# Mutations in a nanobody against an ester cyclase

The target was an ester cyclase from Pseudomonadota: MENITLVKGFYEAFNIPSKPMLDRVLADDWVDIPLASGQGPGRDGMKAALDGFLASFPDFHVKNEDFIANGDKVVVRSTITATQHGVFAGVPATGKALKITAIDIHKICNGRVLETWHVEDWLSALFQIGAMPPKL

The starting nanobody, numbered sequentially rather than by an antibody scheme, was: ELQLVESGGGLVQAGGSLTVSCAASGRTDSIQAMGWSRQAPGKERELVAGINNFGKTKVADTVKGRFTISRDNAKNTLYLQMNSLKPEDTAMYYCAALVLLSRFAAYTYWGQGTQVTVSG

Modelled complex:
Amino acid sequence: MENITLVKGFYEAFNIPSKPMLDRVLADDWVDIPLASGQGPGRDGMKAALDGFLASFPDFHVKNEDFIANGDKVVVRSTITATQHGVFAGVPATGKALKITAIDIHKICNGRVLETWHVEDWLSALFQIGAMPPKL
Amino acid sequence: ELQLVESGGGLVQAGGSLTVSCAASGRTDSIQAMGWSRQAPGKERELVAGINNFGKTKVADTVKGRFTISRDNAKNTLYLQMNSLKPEDTAMYYCAALVLLSRFAAYTYWGQGTQVTVSG
């Protein structure tokens, strides 16, 4: 229960949003796995990623559907909803909504999240927004 | 840098079949999903099919039941098997790769395309 409460703060940081909450939840040496090639490391990289995402999806919301806690790990199944008001995946804003599943596995150490393994169903998101290929 | 090269396009009779391929090279470890889009003359571009790293596929309603997407991870090659082709399937077919730029941001790399022309 304590670890689930901590992990909920990660998602509240996106929903409010609140960058200071990321500092309270994530360890100084937190790692996001995978770390995207354009994402900086650690908490600062996540704060920048949040800024970029909210620019395209200002109504972004993550609803936690399920929590499974065992030992130092918490698995979260979530639903992400958003409306595309900016560029995403090279696709200009469509004004269309998306609703996709995400799964995160958080490893907790010393009362902070040390590692987060994650997957998001971005393929479904592209189909939902009806993405068209841009000229490159 | 990630590069995508399509092949296998050509002229085919209505009702026929064709397989198009896309070879990915370079920085392939960041790819989250691959897919095919098409653009017919005078029409908007259309996302046709996609496949993620776990083998989950999605196919547009316009080609459902006729087109099958698959991927050979060892060769970094994406395939689109097109059956029961119709003249309406005539288009330039583009390979795409979705790459994460950050946890919540992505970029799409596109190939140059391969022409599929369905006559009859």
């Amino acid at each position: 229960m304590e670890n689930i409460t901590l992990v909920k703060g990660f998602y509240e940081a996106f929903n409010i949003p609140s960058k200071p909450m990321l500092d309270r939840v994530l360890a100084d040496d937190w790692v996001d796995i995978p770390l995207a090639s354009g994402q900086g490391p650690g908490r600062d990289g996540m704060k920048a990623a949040l800024d970029g995402f909210l620019a395209s999806f200002p109504d972004f919301h993550v609803k936690n559907e399920d929590f499974i806690a065992n030992g130092d790990k918490v698995v979260v199944r979530s639903t992400i909803t958003a409306t595309q008001h900016g560029v995403f995946a090279g696709v200009p804003a469509t004004g269309k909504a998306l609703k996709i599943t995400a799964i995160d596995i958080h490893k907790i150490c010393n009362g902070r999240v040390l590692e987060t393994w994650h997957v998001e169903d971005w393929l479904s998101a592209l189909f939902q927004i009806g993405a068209m290929p841009p000229k490159l | 840098e990630l590069q995508l090269v399509e092949s296998g396009g050509g002229l085919v009779q209505a009702g026929g079949s064709l397989t198009v391929s896309c070879a990915a090279s370079g920085r392939t470890d960041s790819i989250q999903a691959m897919g095919w889009s098409r653009q017919a003359p005078g029409k908007e571009r259309e996302l046709v099919a996609g496949i993620n790293n776990f083998g989950k596929t999605k196919v547009a309603d316009t080609v459902k039941g006729r087109f099958t997407i698959s991927r050979d991870n060892a060769k970094n090659t994406l395939y689109l098997q097109m059956n029961s082709l119709k003249p309406e399937d005539t288009a330039m077919y583009y390979c795409a790769a979705l790459v994460l730029l950050s946890r919540f941001a992505a970029y799409t790399y596109w190939g140059q395309g391969t022409q599929v022309t369905v006559s009859g």

All structures and outcomes here were computed predictions, untested by experiment.

## Leu98 to Tyr

Leu98, in the binder's CDR3, lay against the target's Trp122 and Leu126. From what the model said, mutating it to Tyr likely diminished binding severely, and the starting design remained the incumbent. The mutant could not be placed reliably on the target, so I could only suspect that the larger, hydroxyl-tipped ring did not fit this hydrophobic spot.

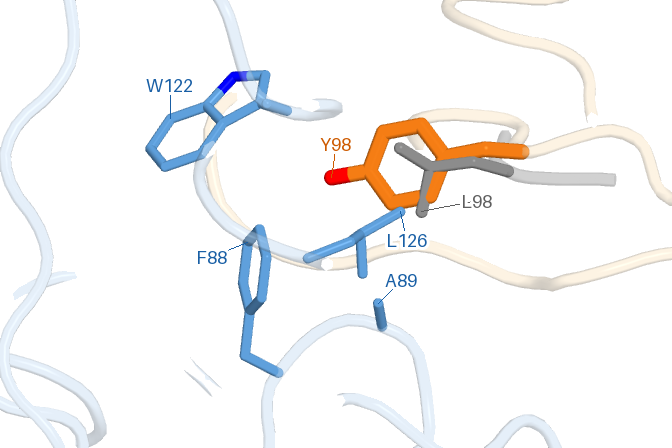
Leu98 to Tyr, with the old side chain in gray, the new one in orange, and target residues Phe88, Ala89, Trp122 and Leu126 in blue. The close-ups each come from a single predicted structure, whose polar contacts are dashed; the text counts only contacts that most of the models share.

## Ala106 to Leu

Ala106 in CDR3 touched the target's Phe88 and Ala89, sharing a backbone hydrogen bond with the latter. Per the model, binding moved upward with Leu here, and this mutant became the incumbent. Leu kept both neighbours and also reached the target's Trp122. The extra hydrophobic burial apparently outweighed losing the backbone bond and some framework contacts with the target's Met132 and Pro133.

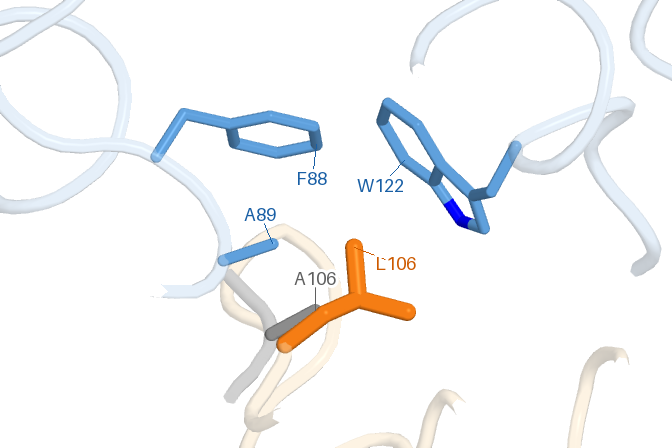
Ala106 to Leu, beside target residues Phe88, Ala89 and Trp122.

## Arg103 to Asp

Arg103 in CDR3 formed salt bridges with the target's Asp32, Asp104 and Glu120, lay against Met46, and hydrogen-bonded to His118 and, through its backbone, Gln39. In the Asp mutant, predicted recognition was far poorer than in the incumbent, and Arg stayed. No dependable binding mode emerged, probably because a negative charge now faced a cluster of acids.

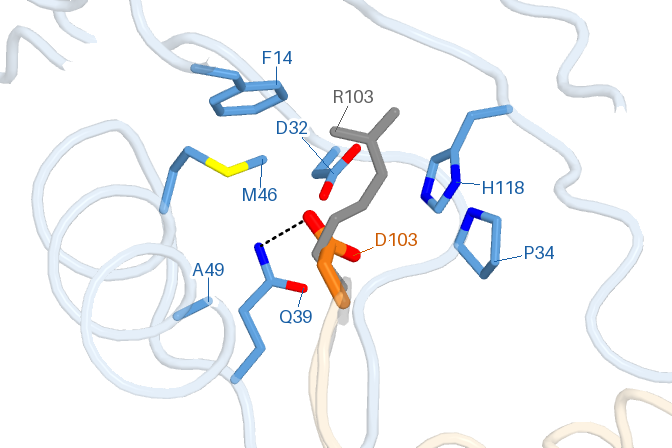
Arg103 to Asp, with target residues including Asp32, Gln39, Met46 and His118.

## Ala33 to Val

Ala33 in CDR1 contacted only the target's Leu123. The model flagged the Val mutant as probably much tighter than the incumbent, so it was carried forward along with Leu106. Val spanned the target's Trp122 and Leu123, and the neighbouring binder residue Gln32 also met Trp122, although binder Leu98 lost touch with it. I inferred that the added methyl groups filled spare room against this hydrophobic helix.

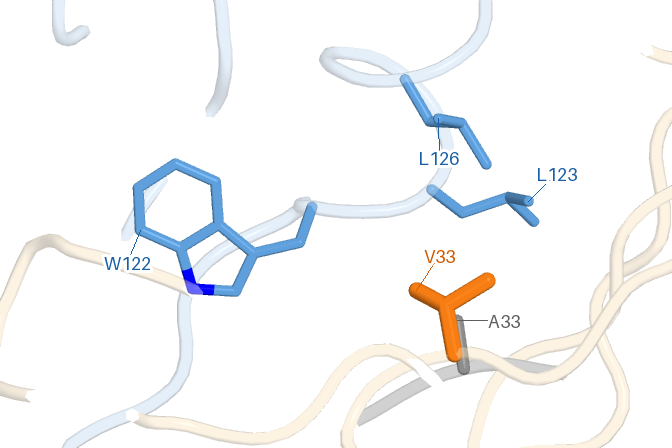
Ala33 to Val, beside target residues Trp122, Leu123 and Leu126.

## Thr57 to Ile

Thr57 in CDR2 only grazed the target's Leu123. Following mutation to Ile, the nanobody was predicted to bind about as strongly as before, and Thr was retained. Ile made the same glancing contact, which suggested that the position was too peripheral for added hydrophobicity to matter.

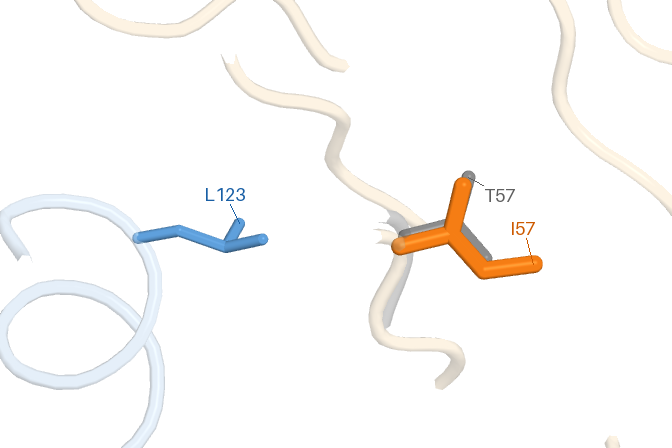
Thr57 to Ile, near target residue Leu123.

## Arg103 to Thr

This mutant put a small, neutral Thr in place of the binder's Arg103, the partner of target residues Asp32, Asp104, Glu120 and His118. The model indicated that this likely weakened binding greatly, so the incumbent stood. Thr merely brushed the target's Met46, Glu120 and Trp122. It seemed to lack both the reach and the charge to engage the acidic cluster.

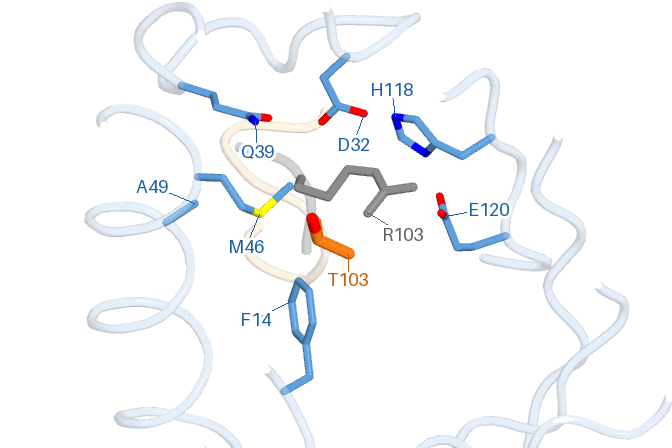
Arg103 to Thr, with target residues including Asp32, Met46, His118 and Glu120.

## Lys58 to Phe

Lys58 in CDR2 ran along the target's Leu123, Ser124 and Phe127. With Phe in its place, modelled binding moved sharply downward from the incumbent, and the mutation was dropped. The ring still met Leu123 and Phe127 but lost Ser124. Lysine's flexible stem and polar tip may have suited this mixed surface better than a wholly nonpolar side chain.

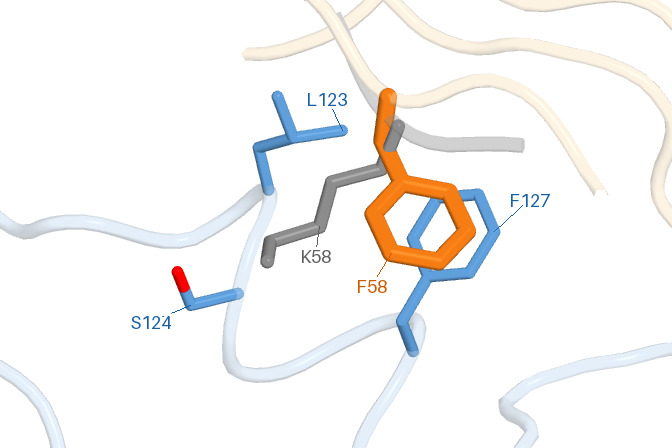
Lys58 to Phe, beside target residues Leu123, Ser124 and Phe127.

## Leu101 to Ser

Leu101 in CDR3 made backbone-to-backbone hydrogen bonds with the target's Gly38 and Gln39. In the Ser mutant, computed recognition was about equal to that of the incumbent, which was kept. The Gly38 bond survived, while Gln39 lost its bonds to both this residue and binder Arg103. Since the position worked through its main chain, the side chain probably mattered little.

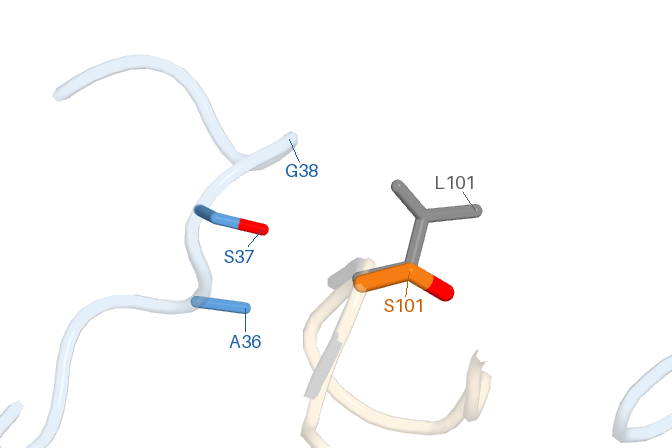
Leu101 to Ser, near target residues Ala36, Ser37 and Gly38.

## Asn52 to Asp

Asn52 in CDR2 rested on the target's Leu123. The Asp mutant came out of the model as probably indistinguishable from the incumbent and was not adopted. Asp kept that contact but brought a like charge near the target's Asp121, while binder Lys56 gained a hydrogen bond to target Ser124. These effects may have cancelled, or both may have been small.

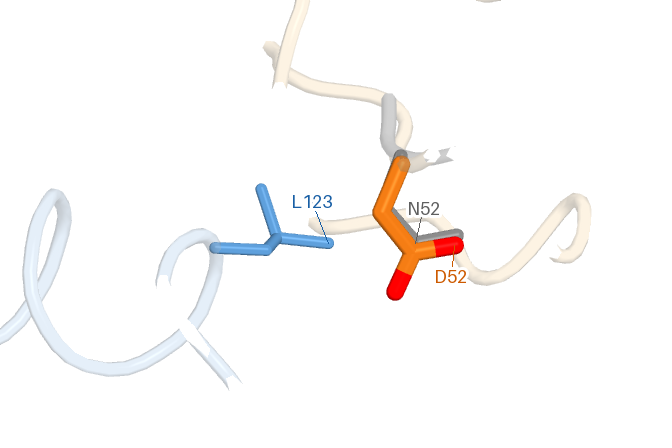
Asn52 to Asp, beside target residue Leu123.

## Phe104 to Gly

Phe104 in CDR3 sat among the target's Phe14, Phe53, Phe60, Ile80 and Trp122. Following mutation to Gly, the nanobody was expected to bind more weakly, and Phe stayed. Gly made only marginal contacts, and binder Arg103 lost its packing against target Asp32 and its backbone bond to Gln39. Emptying this largely aromatic pocket was the likely cost.

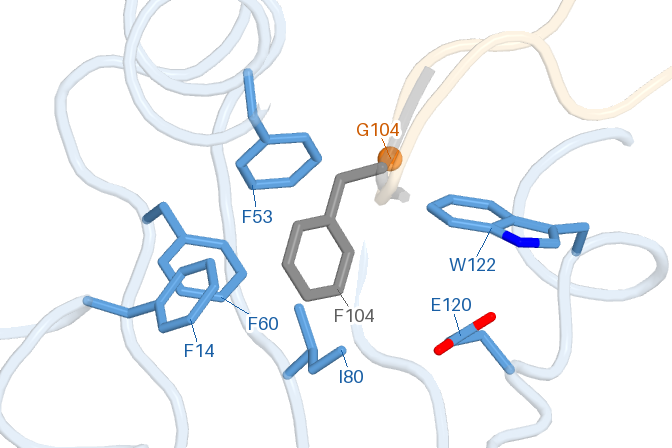
Phe104 to Gly, with target residues including Phe14, Phe53, Phe60, Ile80 and Trp122.

## Phe104 to Ile

Here Ile replaced the binder's Phe104 in the same aromatic pocket. By the model's account, this likely reduced binding drastically, leaving the incumbent in place. Ile touched the target's Phe53 and Trp122 but missed Phe14, Phe60 and Ile80. The pocket seemed to need the reach and shape of a ring, although the contacts did not explain why Ile fared worse than Gly.

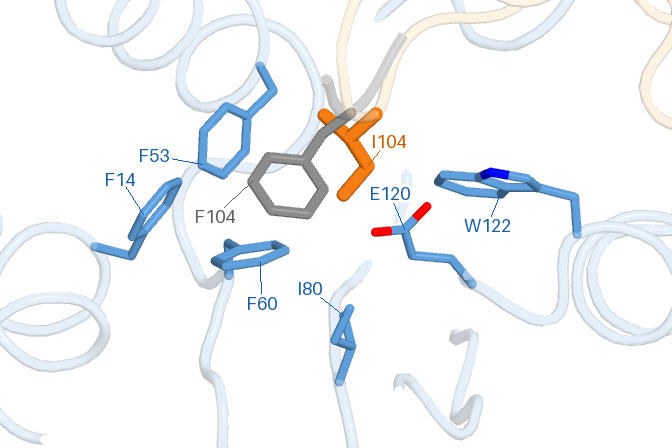
Phe104 to Ile, with target residues including Phe14, Phe53, Phe60, Ile80 and Trp122.

## Arg103 to Gln

Gln, fairly long and polar but uncharged, replaced the binder's Arg103, which had bridged to the target's Asp32, Asp104 and Glu120. Predicted binding fell far below that of the incumbent, so Arg was again kept. Gln preserved contacts with the target's Met46 and His118 and the backbone bond to Gln39, but no salt bridges. Together with Asp and Thr, it pointed to a long, positively charged side chain as the requirement.

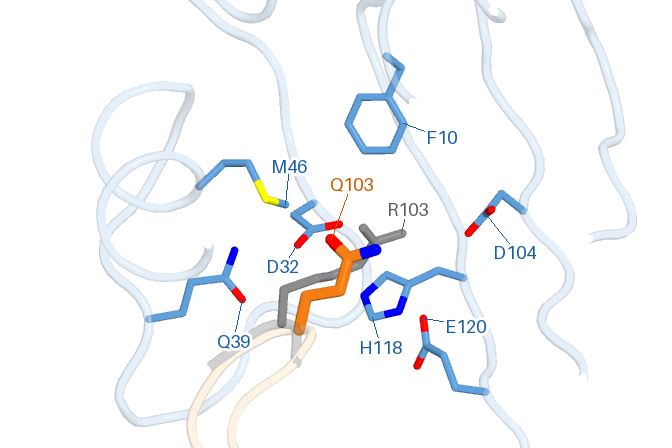
Arg103 to Gln, with target residues including Asp32, Met46, Asp104, His118 and Glu120.

## Lys58 to Val

The binder's Lys58, lying across the target's Leu123, Ser124 and Phe127, was shortened to Val. Modelled recognition was poorer in this mutant than in the incumbent, and Lys remained. Like Phe, Val held the hydrophobic neighbours and lost Ser124, and a new hydrogen bond from binder Lys56 to that serine apparently did not compensate. Both mutations also removed a positive charge, so I could not separate charge from contact.

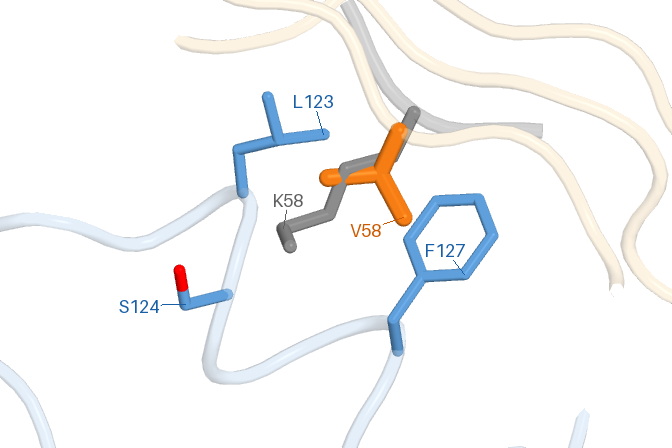
Lys58 to Val, beside target residues Leu123, Ser124 and Phe127.

## Thr108 to Phe

Thr108 in CDR3 hydrogen-bonded to the backbone of the target's Ala89. After mutation to Phe, the nanobody was predicted to bind more strongly, and this became the incumbent. The ring lay against the target's Ala89, Leu126, Met132 and Pro133, while binder Leu98 and Leu106 gave up Leu126 and Ala89, respectively. Covering this nonpolar patch was presumably worth more than the lost hydrogen bond.

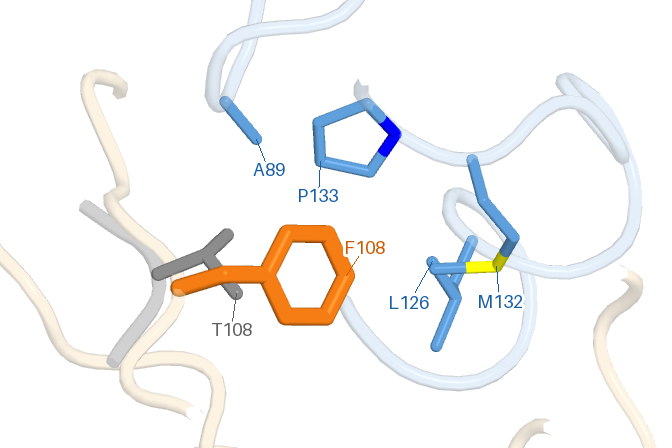
Thr108 to Phe, among target residues Ala89, Leu126, Met132 and Pro133.

## Leu106 to His

In the incumbent, Leu106 sat against the target's Phe88 and Trp122. The model marked the His mutant as probably far looser, and Leu was retained. His kept both neighbours and made a backbone hydrogen bond with target Ala89, but binder Phe104 lost the target's Phe60 and Ile80, and binder Gln32 lost Trp122. A polar ring may have been costly to bury here and may have unsettled the nearby pocket.

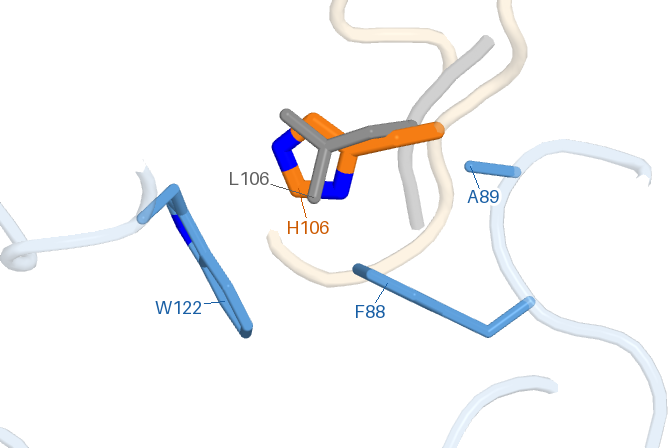
Leu106 to His, beside target residues Phe88, Ala89 and Trp122.

## What the predictions favored

The best design combined Ala33 to Val, Ala106 to Leu and Thr108 to Phe. It had a confidently modelled interface and ranked far above the start in predicted binding.

Its sequence was: ELQLVESGGGLVQAGGSLTVSCAASGRTDSIQVMGWSRQAPGKERELVAGINNFGKTKVADTVKGRFTISRDNAKNTLYLQMNSLKPEDTAMYYCAALVLLSRFALYFYWGQGTQVTVSG

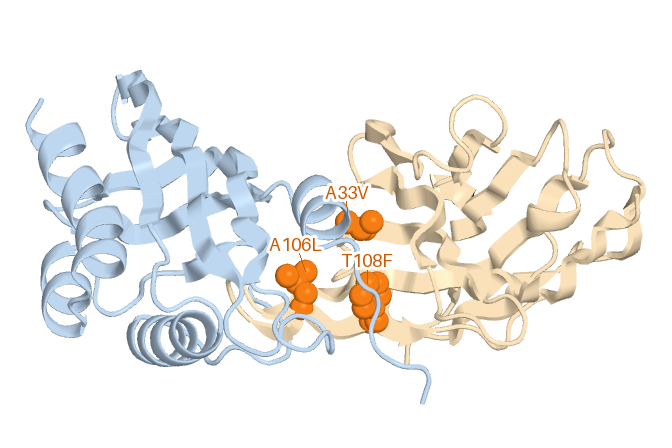
The final complex, with the target in pale blue, the binder in pale orange and the side chains that differ from the start as orange spheres.

The predictions favored a binder anchored by CDR3, with Arg103 reaching the target's acidic cluster and Phe104 filling its aromatic pocket. Around these anchors they preferred fitted hydrophobic side chains: Val33, Leu98 and Leu106 near the target helix bearing Trp122, and Phe108 between that helix and the adjacent loops. In CDR2 they preferred Lys58 to either nonpolar replacement, while binder positions 52, 57 and 101 each tolerated the one mutation tried.

The changes to avoid in the binder, by these predictions, were losing the positive charge at 103, removing the ring at 104, making 58 nonpolar, and putting a ring with polar atoms at 98 or 106. Added hydrophobic bulk was favored only where it reached more of the target's nonpolar surface.